# Side-chain substitutions in a nanobody against a FlgD Ig-like protein

The starting design was a nanobody (VHH) directed at a FlgD Ig-like domain-containing protein from unclassified Spirochaetota. All structures and effects on binding described here were predicted by computation, not measured in a laboratory.

Target sequence: MKFRNKIILVLMLTLSQPLYALDMKSIVAYPVPFNPEKTKLIVDNPAASFGAHKVLLSIFDVNGDMVLKKTLSAFPVYWNGRNGGGRLVKPGLYIIKIEIDDDNGDYGKKIIRILVDY

Starting nanobody: QVQLVESGGGLVQAGGSLRLSCAASGFTLSNAAVRWYRQAPGKEREWVAAIVPIGDSTYYADSVKGRFTISRDNAKNTVYLQMNSLKPEDTAVYYCNVVSALGPEEPLNYWGQGTQVTVSA

Computed backbone of the complex, before any changes:
Amino acid sequence: MKFRNKIILVLMLTLSQPLYALDMKSIVAYPVPFNPEKTKLIVDNPAASFGAHKVLLSIFDVNGDMVLKKTLSAFPVYWNGRNGGGRLVKPGLYIIKIEIDDDNGDYGKKIIRILVDY
Amino acid sequence: QVQLVESGGGLVQAGGSLRLSCAASGFTLSNAAVRWYRQAPGKEREWVAAIVPIGDSTYYADSVKGRFTISRDNAKNTVYLQMNSLKPEDTAVYYCNVVSALGPEEPLNYWGQGTQVTVSA
Repeated sequence: MKFRNKIILVLMLTLSQPLYALDMKSIVAYPVPFNPEKTKLIVDNPAASFGAHKVLLSIFDVNGDMVLKKTLSAFPVYWNGRNGGGRLVKPGLYIIKIEIDDDNGDYGKKIIRILVDY
Repeated sequence: QVQLVESGGGLVQAGGSLRLSCAASGFTLSNAAVRWYRQAPGKEREWVAAIVPIGDSTYYADSVKGRFTISRDNAKNTVYLQMNSLKPEDTAVYYCNVVSALGPEEPLNYWGQGTQVTVSA
């Protein structure tokens, strides 16, 4: 009886979402197609709390070459369409990887494909 | 000058309905994401709903899904939050937030002043 209560509590703690569980389902990028001559790309996560967490933005071309890597502390995240050297990327498909790591060790990853078209 | 004005809050009995409005001036909402957040006294602000400019896709927090509907009226430059089946736990100040990319160099993130919603038991 008493051991069942311990097991239930431990199971509830292991099955309970941490206080900082991130909703990766609401992460979206827009506008798509992305024209960097007219707008910035916005990568948004409306469900994210205002609390501090680490957001790692990685952008790759279709060959897998790194275009940009940035560490940020909040959403929304903005991209002006330029690589790490400040040069406007060519039109084409790009892969955006969003990684979120909070102080409690919770981790989330989402991959978004976007079209840069100008 | 950019302005966001929320309206439509008030006192309502549990099970009732309200429609919140977020009207913009100084920029066009059709190219912006509009998000609703709420904050109860002594609580952290929490997200409620969003509409994004990609086909006006909509997103909802689990606590309001099926009861709240976000929509956009581009002719009136206004976003609405229809709140049905209201519960006392929906009591909060509701804030409209707009994220807009008006130009490649200037990200925009605007907040309204908020409108009070009070749901009595």

Numbering is sequential along each chain and follows no antibody scheme. Target residues are always labelled as such; all others belong to the binder.

In the starting pose, A33 of CDR1 joined V52, P53 and I54 of CDR2 around target Y30. R35 formed a salt bridge with target D44 and, with W47 and A50, lay against target P46, whose backbone accepted a hydrogen bond from Y37. Framework residues R45 and W111 met target F50, while CDR3 covered target K40, I42 and Y78.

## Trial 1: V99K

V99K, in CDR3, was strongly disfavored by the calculation. Valine had rested on target I42, whereas the lysine variant could not be placed reliably. Burying a charge beside that hydrophobic side chain was probably costly.

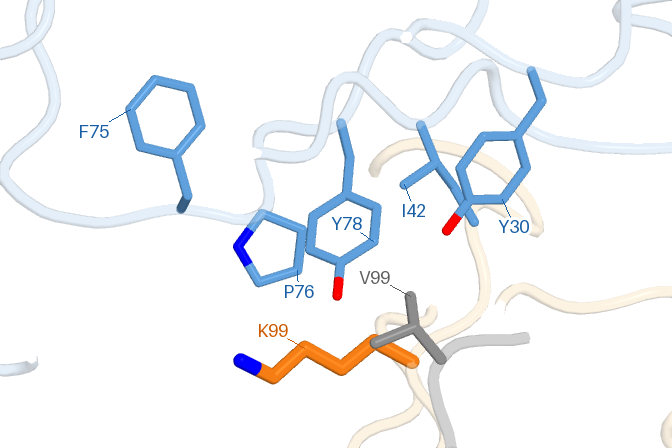
V99K laid onto the earlier pose, with the old side chain gray, the new one orange and target residues, including I42 and P76, blue. In every panel, a dashed line is a polar contact in that particular model; only those that persist from model to model count as bonds in the text.

## Trial 2: E105P

The CDR3 substitution E105P was computed to be about neutral and was not kept. Glutamate had only grazed target K40 and proline made no lasting contact, so there was apparently little to lose.

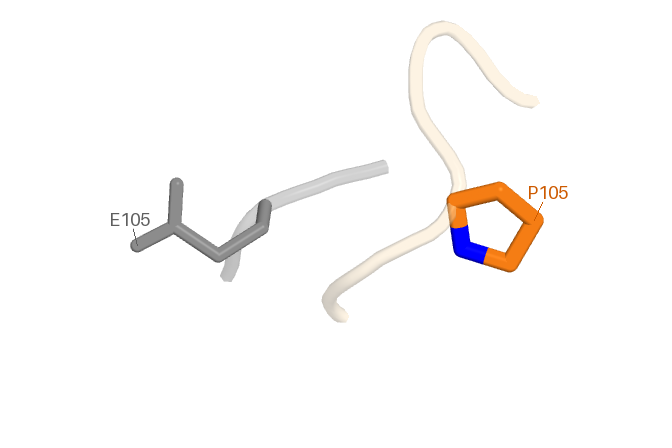
E105P, with the old binder laid onto the new pose and no target residue close enough to draw.

## Trial 3: A33V

A33V, in CDR1, roughly matched the baseline in silico and was set aside. Valine kept target Y30 and added target P46, but V52 left target Y30 and nearby hydrogen bonds changed partners. Gains and losses may have cancelled.

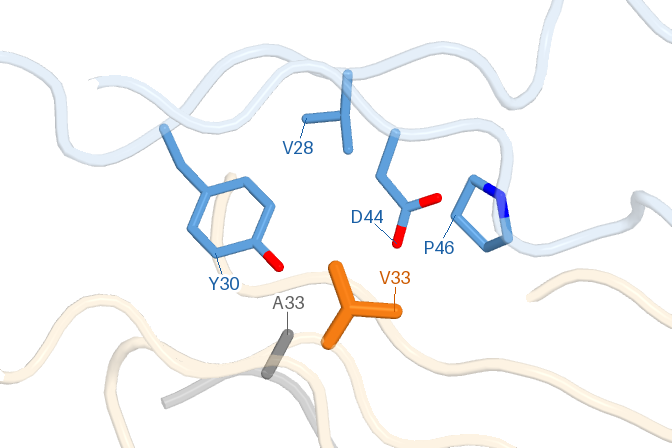
A33V among target V28, Y30, D44 and P46.

## Trial 4: P53E

The calculation strongly disfavored P53E in CDR2. Proline had lain against target Y30, and with glutamate no dependable pose emerged. A carboxylate was plausibly a poor neighbour for that aromatic ring.

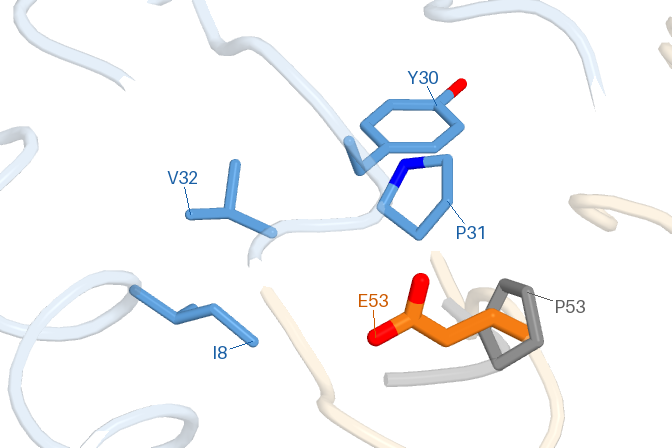
P53E near target Y30, P31 and V32.

## Trial 5: V99P

V99P underperformed the baseline in silico. Proline still touched target I42, and Y59 gained target S26, so the contacts did not explain the decline. Proline's constrained backbone and missing amide hydrogen may have mattered.

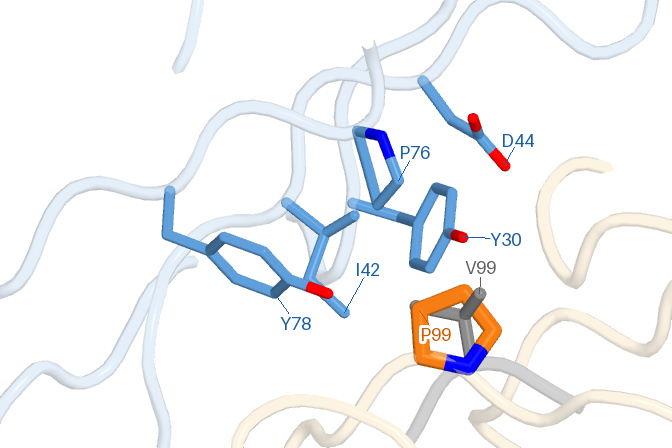
V99P with target Y30, I42 and P76.

## Trial 6: P107E

P107E, in CDR3, was favored by the calculation and became the baseline. Glutamate preserved the packing against target K40 and Y78 and added a salt bridge to that lysine, the likeliest source of the gain. Nearby, the A101 backbone formed a hydrogen bond to target T39, and P104 reached target E37.

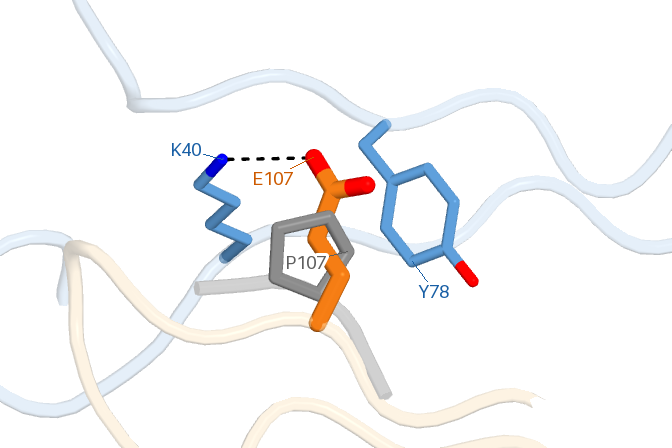
P107E beside target K40 and Y78.

## Trial 7: Y59W

Y59W, in CDR2, made little computed difference and was not adopted. Either ring leaned on target S26, so the larger one found no new partner, and the hydrogen bond from A101 to target T39 lapsed.

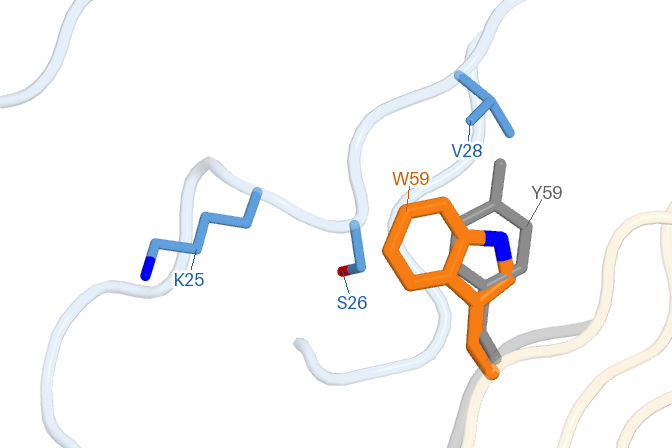
Y59W near target K25, S26 and V28.

## Trial 8: G103E

G103E, in CDR3, was computed to be unfavorable. Glycine had skimmed target K38, T39 and K40. Glutamate only brushed target K38, without a salt bridge, and A101 lost its hydrogen bond to target T39, suggesting a less well seated loop.

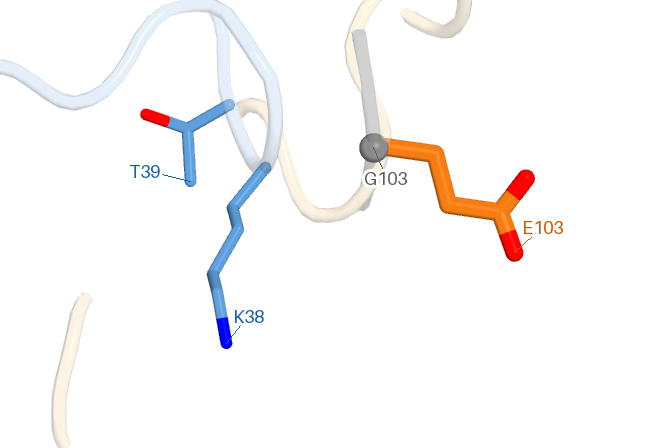
G103E beside target K38 and T39.

## Trial 9: A33M and G103S

Together, A33M and G103S outperformed the baseline in silico, and both were carried forward. The long, flexible methionine spanned target Y30 and P46, where alanine had reached only the tyrosine; serine stayed as peripheral as glycine. R35 gained hydrogen bonds to the backbone of target N45 and P46, and W47 replaced Y37 in bonding to the latter, although R45 left target F50. Neither substitution was tested alone, so the credit could not be assigned.

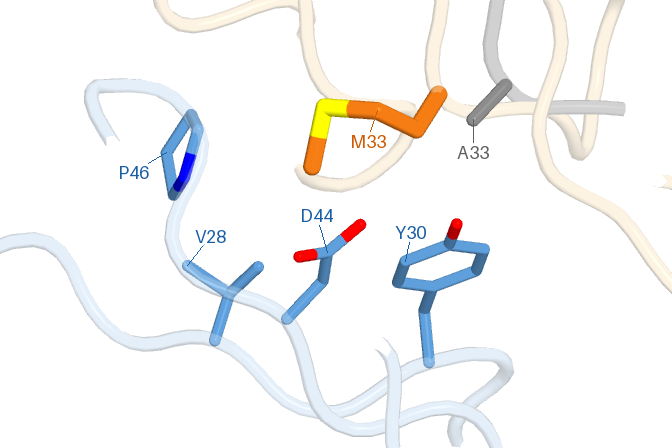
A33M among target V28, Y30, D44 and P46.

## Trial 10: R35H and S103T

The pair R35H and S103T was computed to be highly unfavorable. In CDR1, histidine made a hydrogen bond to target D44 in place of arginine's salt bridge and lost the bonds to the backbone of target N45 and P46. Threonine, like serine, hardly met the target. This pointed to the shorter, largely uncharged histidine as the cause, though it was not isolated.

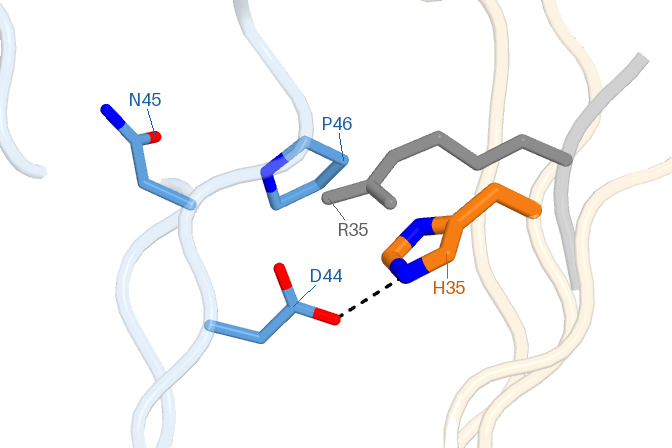
R35H with target D44, N45 and P46.

## Trial 11: V99Y

V99Y was disfavored by the calculation. Tyrosine retained target I42 and P76 and added packing and a hydrogen bond with target Y78, but valine's backbone hydrogen bond to target Y30 disappeared. The bulky ring may have displaced the main chain, costing more than its new contacts returned.

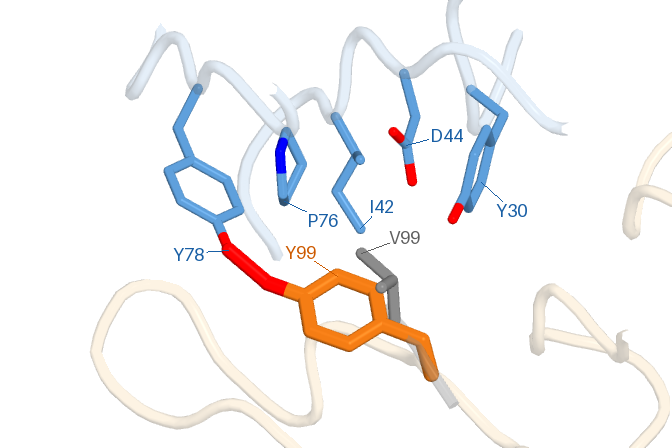
V99Y among target Y30, I42, P76 and Y78.

## Trial 12: I54K

With I54K, the design performed about level with the baseline in silico, and isoleucine stayed. Lysine gave up the contact with target Y30 and only approached target V32, which suggested that this piece of CDR2 packing was dispensable.

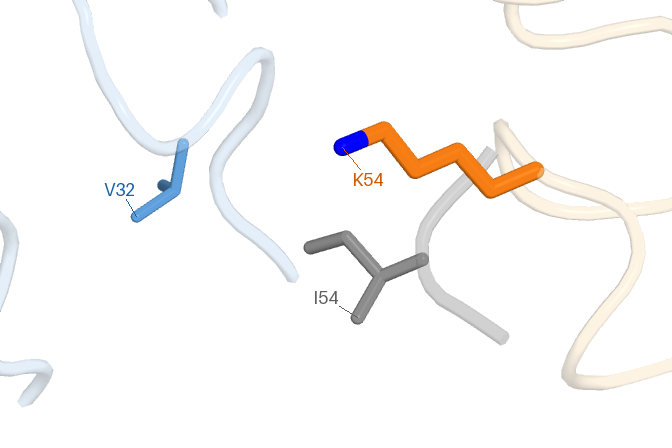
I54K near target V32, with the old binder laid onto the new pose.

## Trial 13: L102Q and E107L

Combined, L102Q and E107L underperformed in silico. Position 102 remained at the edge of target K38. L107 still lay against target K40 and Y78 but could not form the salt bridge, and V99 lost target P76. The result fitted a role for the charge at 107, though L102Q may have contributed.

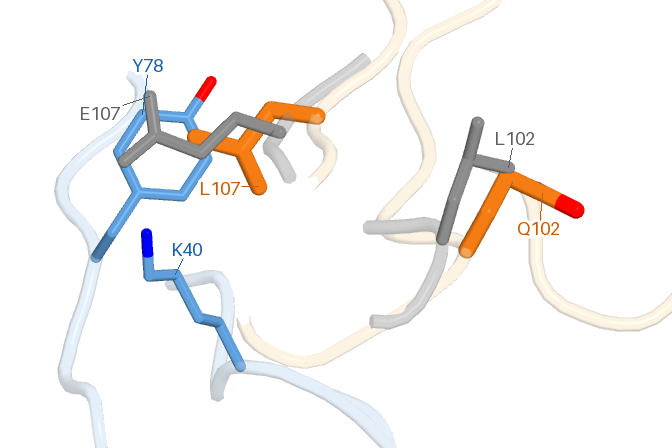
E107L and L102Q with target K40 and Y78.

## Trial 14: N31I and P104N

N31I with P104N was heavily disfavored by the calculation. N31 had grazed target Y30, and P104 had rested on target E37 and K38; neither replacement held a contact. The pose shifted, and R35 lost its hydrogen bonds to the target backbone. Removing proline may have loosened CDR3, but the two effects could not be separated.

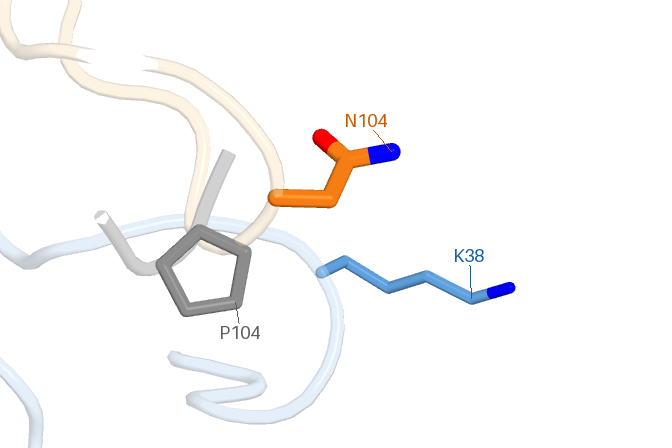
P104N near target K38, with the old binder laid onto the new pose.

## Trial 15: P53E and L108G

P53E plus L108G was computed to be unfavorable. Positions 53 and 54 both lost target Y30, and glycine gave up leucine's marginal contact with target Y78. The direction agreed with trial 4, although the glycine in CDR3 may have shared the cost.

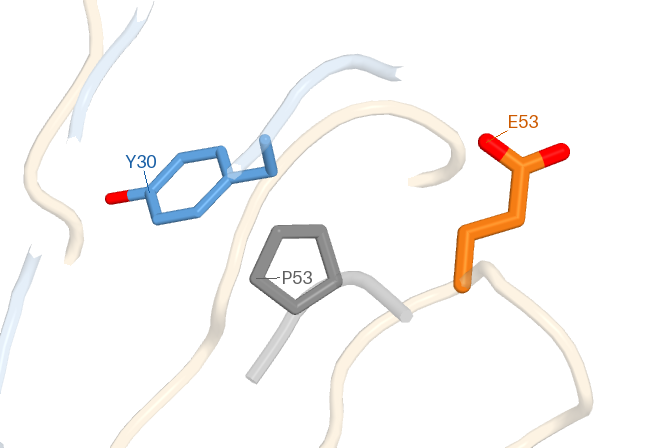
P53E beside target Y30.

## Trial 16: Y59A and L108F

The calculation disfavored the combination of Y59A and L108F. Alanine lost the tyrosine's contacts with target S26 and P46, while phenylalanine, like leucine, scarcely reached target Y78. The missing ring at 59 seemed the likelier cause.

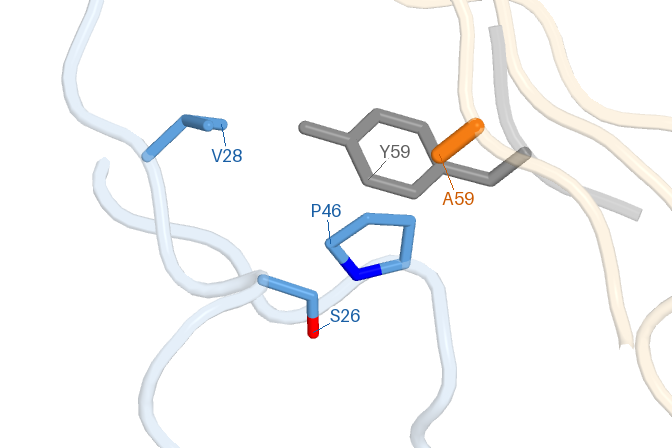
Y59A with target S26, V28 and P46.

## Trial 17: M33I and P53R

M33I and P53R together underperformed in silico by a wide margin. Branched isoleucine only skimmed the surface where methionine had bridged target Y30 and P46, and R35 and W47 lost their hydrogen bonds to the target backbone. R53 still touched target Y30 but brought a charge beside it. Either change could have been responsible.

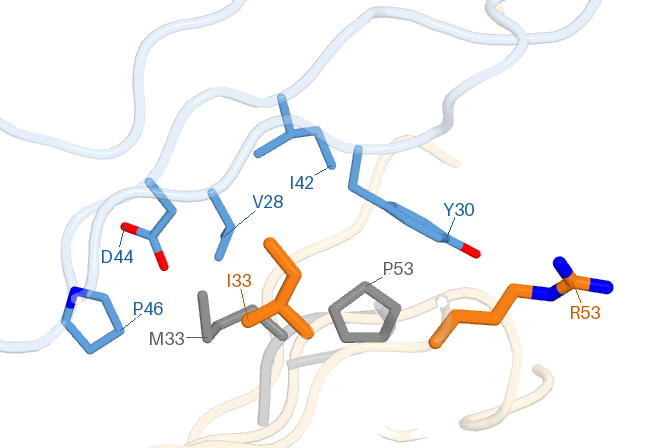
M33I and P53R with target V28, Y30, D44 and P46.

## Trial 18: P53V

P53V was computed to be favorable and entered the baseline. Unlike proline on target Y30, valine held no steady contact. Instead, N31 gained target P31, M33 gained target V28, and R35 bonded to target S49, while R35 and W47 released the target backbone. The benefit was presumably indirect, perhaps through a change in how CDR2 settled.

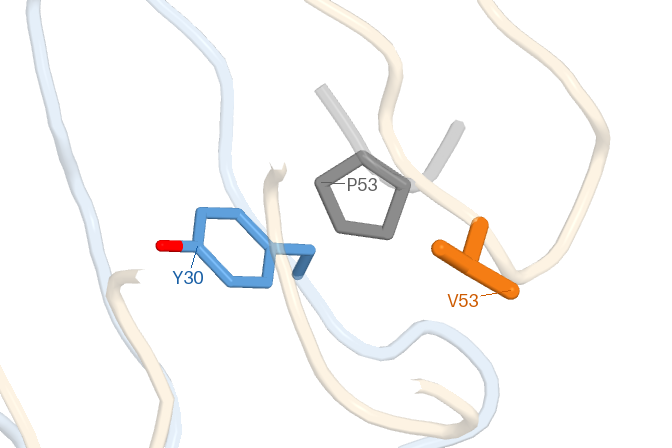
P53V beside target Y30.

## Trial 19: S103E

S103E underperformed the baseline in silico. Serine had skimmed target K38, T39 and K40, and glutamate brushed only the first. Although N31 gained hydrogen bonds, V99 lost its bond to target Y30, A101 left target K40, and P104 left target E37. As in trial 8, glutamate here appeared to unsettle CDR3.

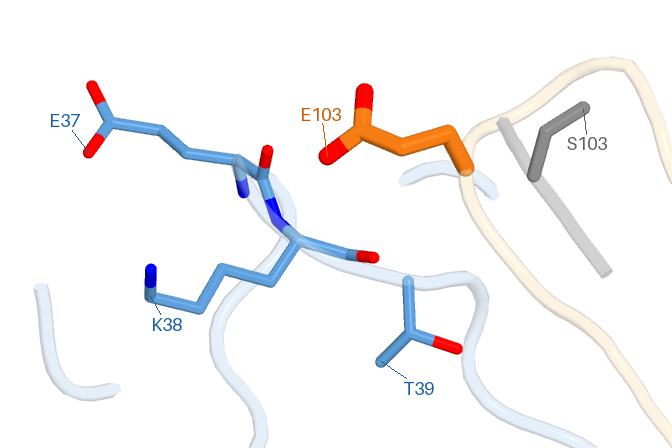
S103E near target E37, K38 and T39, with the old binder laid onto the new pose.

## The final design and the target's preferences

The best design came from trial 18 and carried A33M, P53V, G103S and P107E. It far outperformed the start in silico, and its interface was predicted with confidence.

Final nanobody: QVQLVESGGGLVQAGGSLRLSCAASGFTLSNAMVRWYRQAPGKEREWVAAIVVIGDSTYYADSVKGRFTISRDNAKNTVYLQMNSLKPEDTAVYYCNVVSALSPEEELNYWGQGTQVTVSA

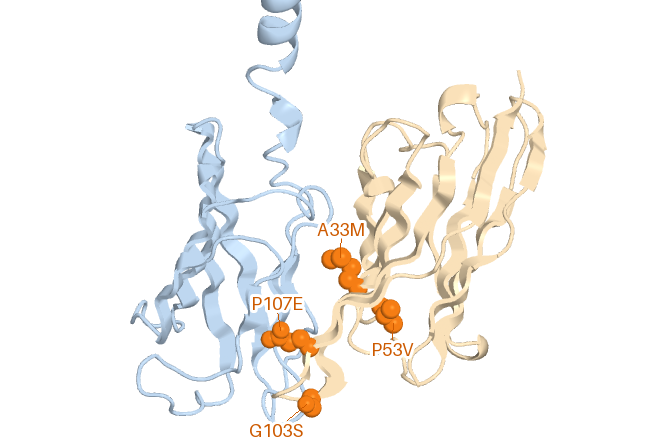
The final complex, with the target pale blue, the binder pale orange and the side chains that differ from the start as orange spheres.

The predictions favored a largely nonpolar interface supported by two salt bridges: arginine at 35 with target D44, and glutamate at 107 with target K40. Compact valine at 99 suited target I42 and P76 better than lysine, proline or tyrosine. Paired substitutions pointed, less firmly, to methionine at 33 across target V28, Y30 and P46, an aromatic ring at 59, and proline at 104. Framework residues Y37, R45, W47 and W111 covered the target loop from P46 to F50 but were never varied.

Valine was the preferred residue at 53 despite lacking a steady contact, and small glycine or serine fitted at 103. Positions 54 and 105 each tolerated the one change tried. The predictions argued against glutamate at 53 or 103, against charge or bulk at 99, and against giving up either salt bridge. Near the target's lysines, added negative charge was favored only where it actually formed an ion pair.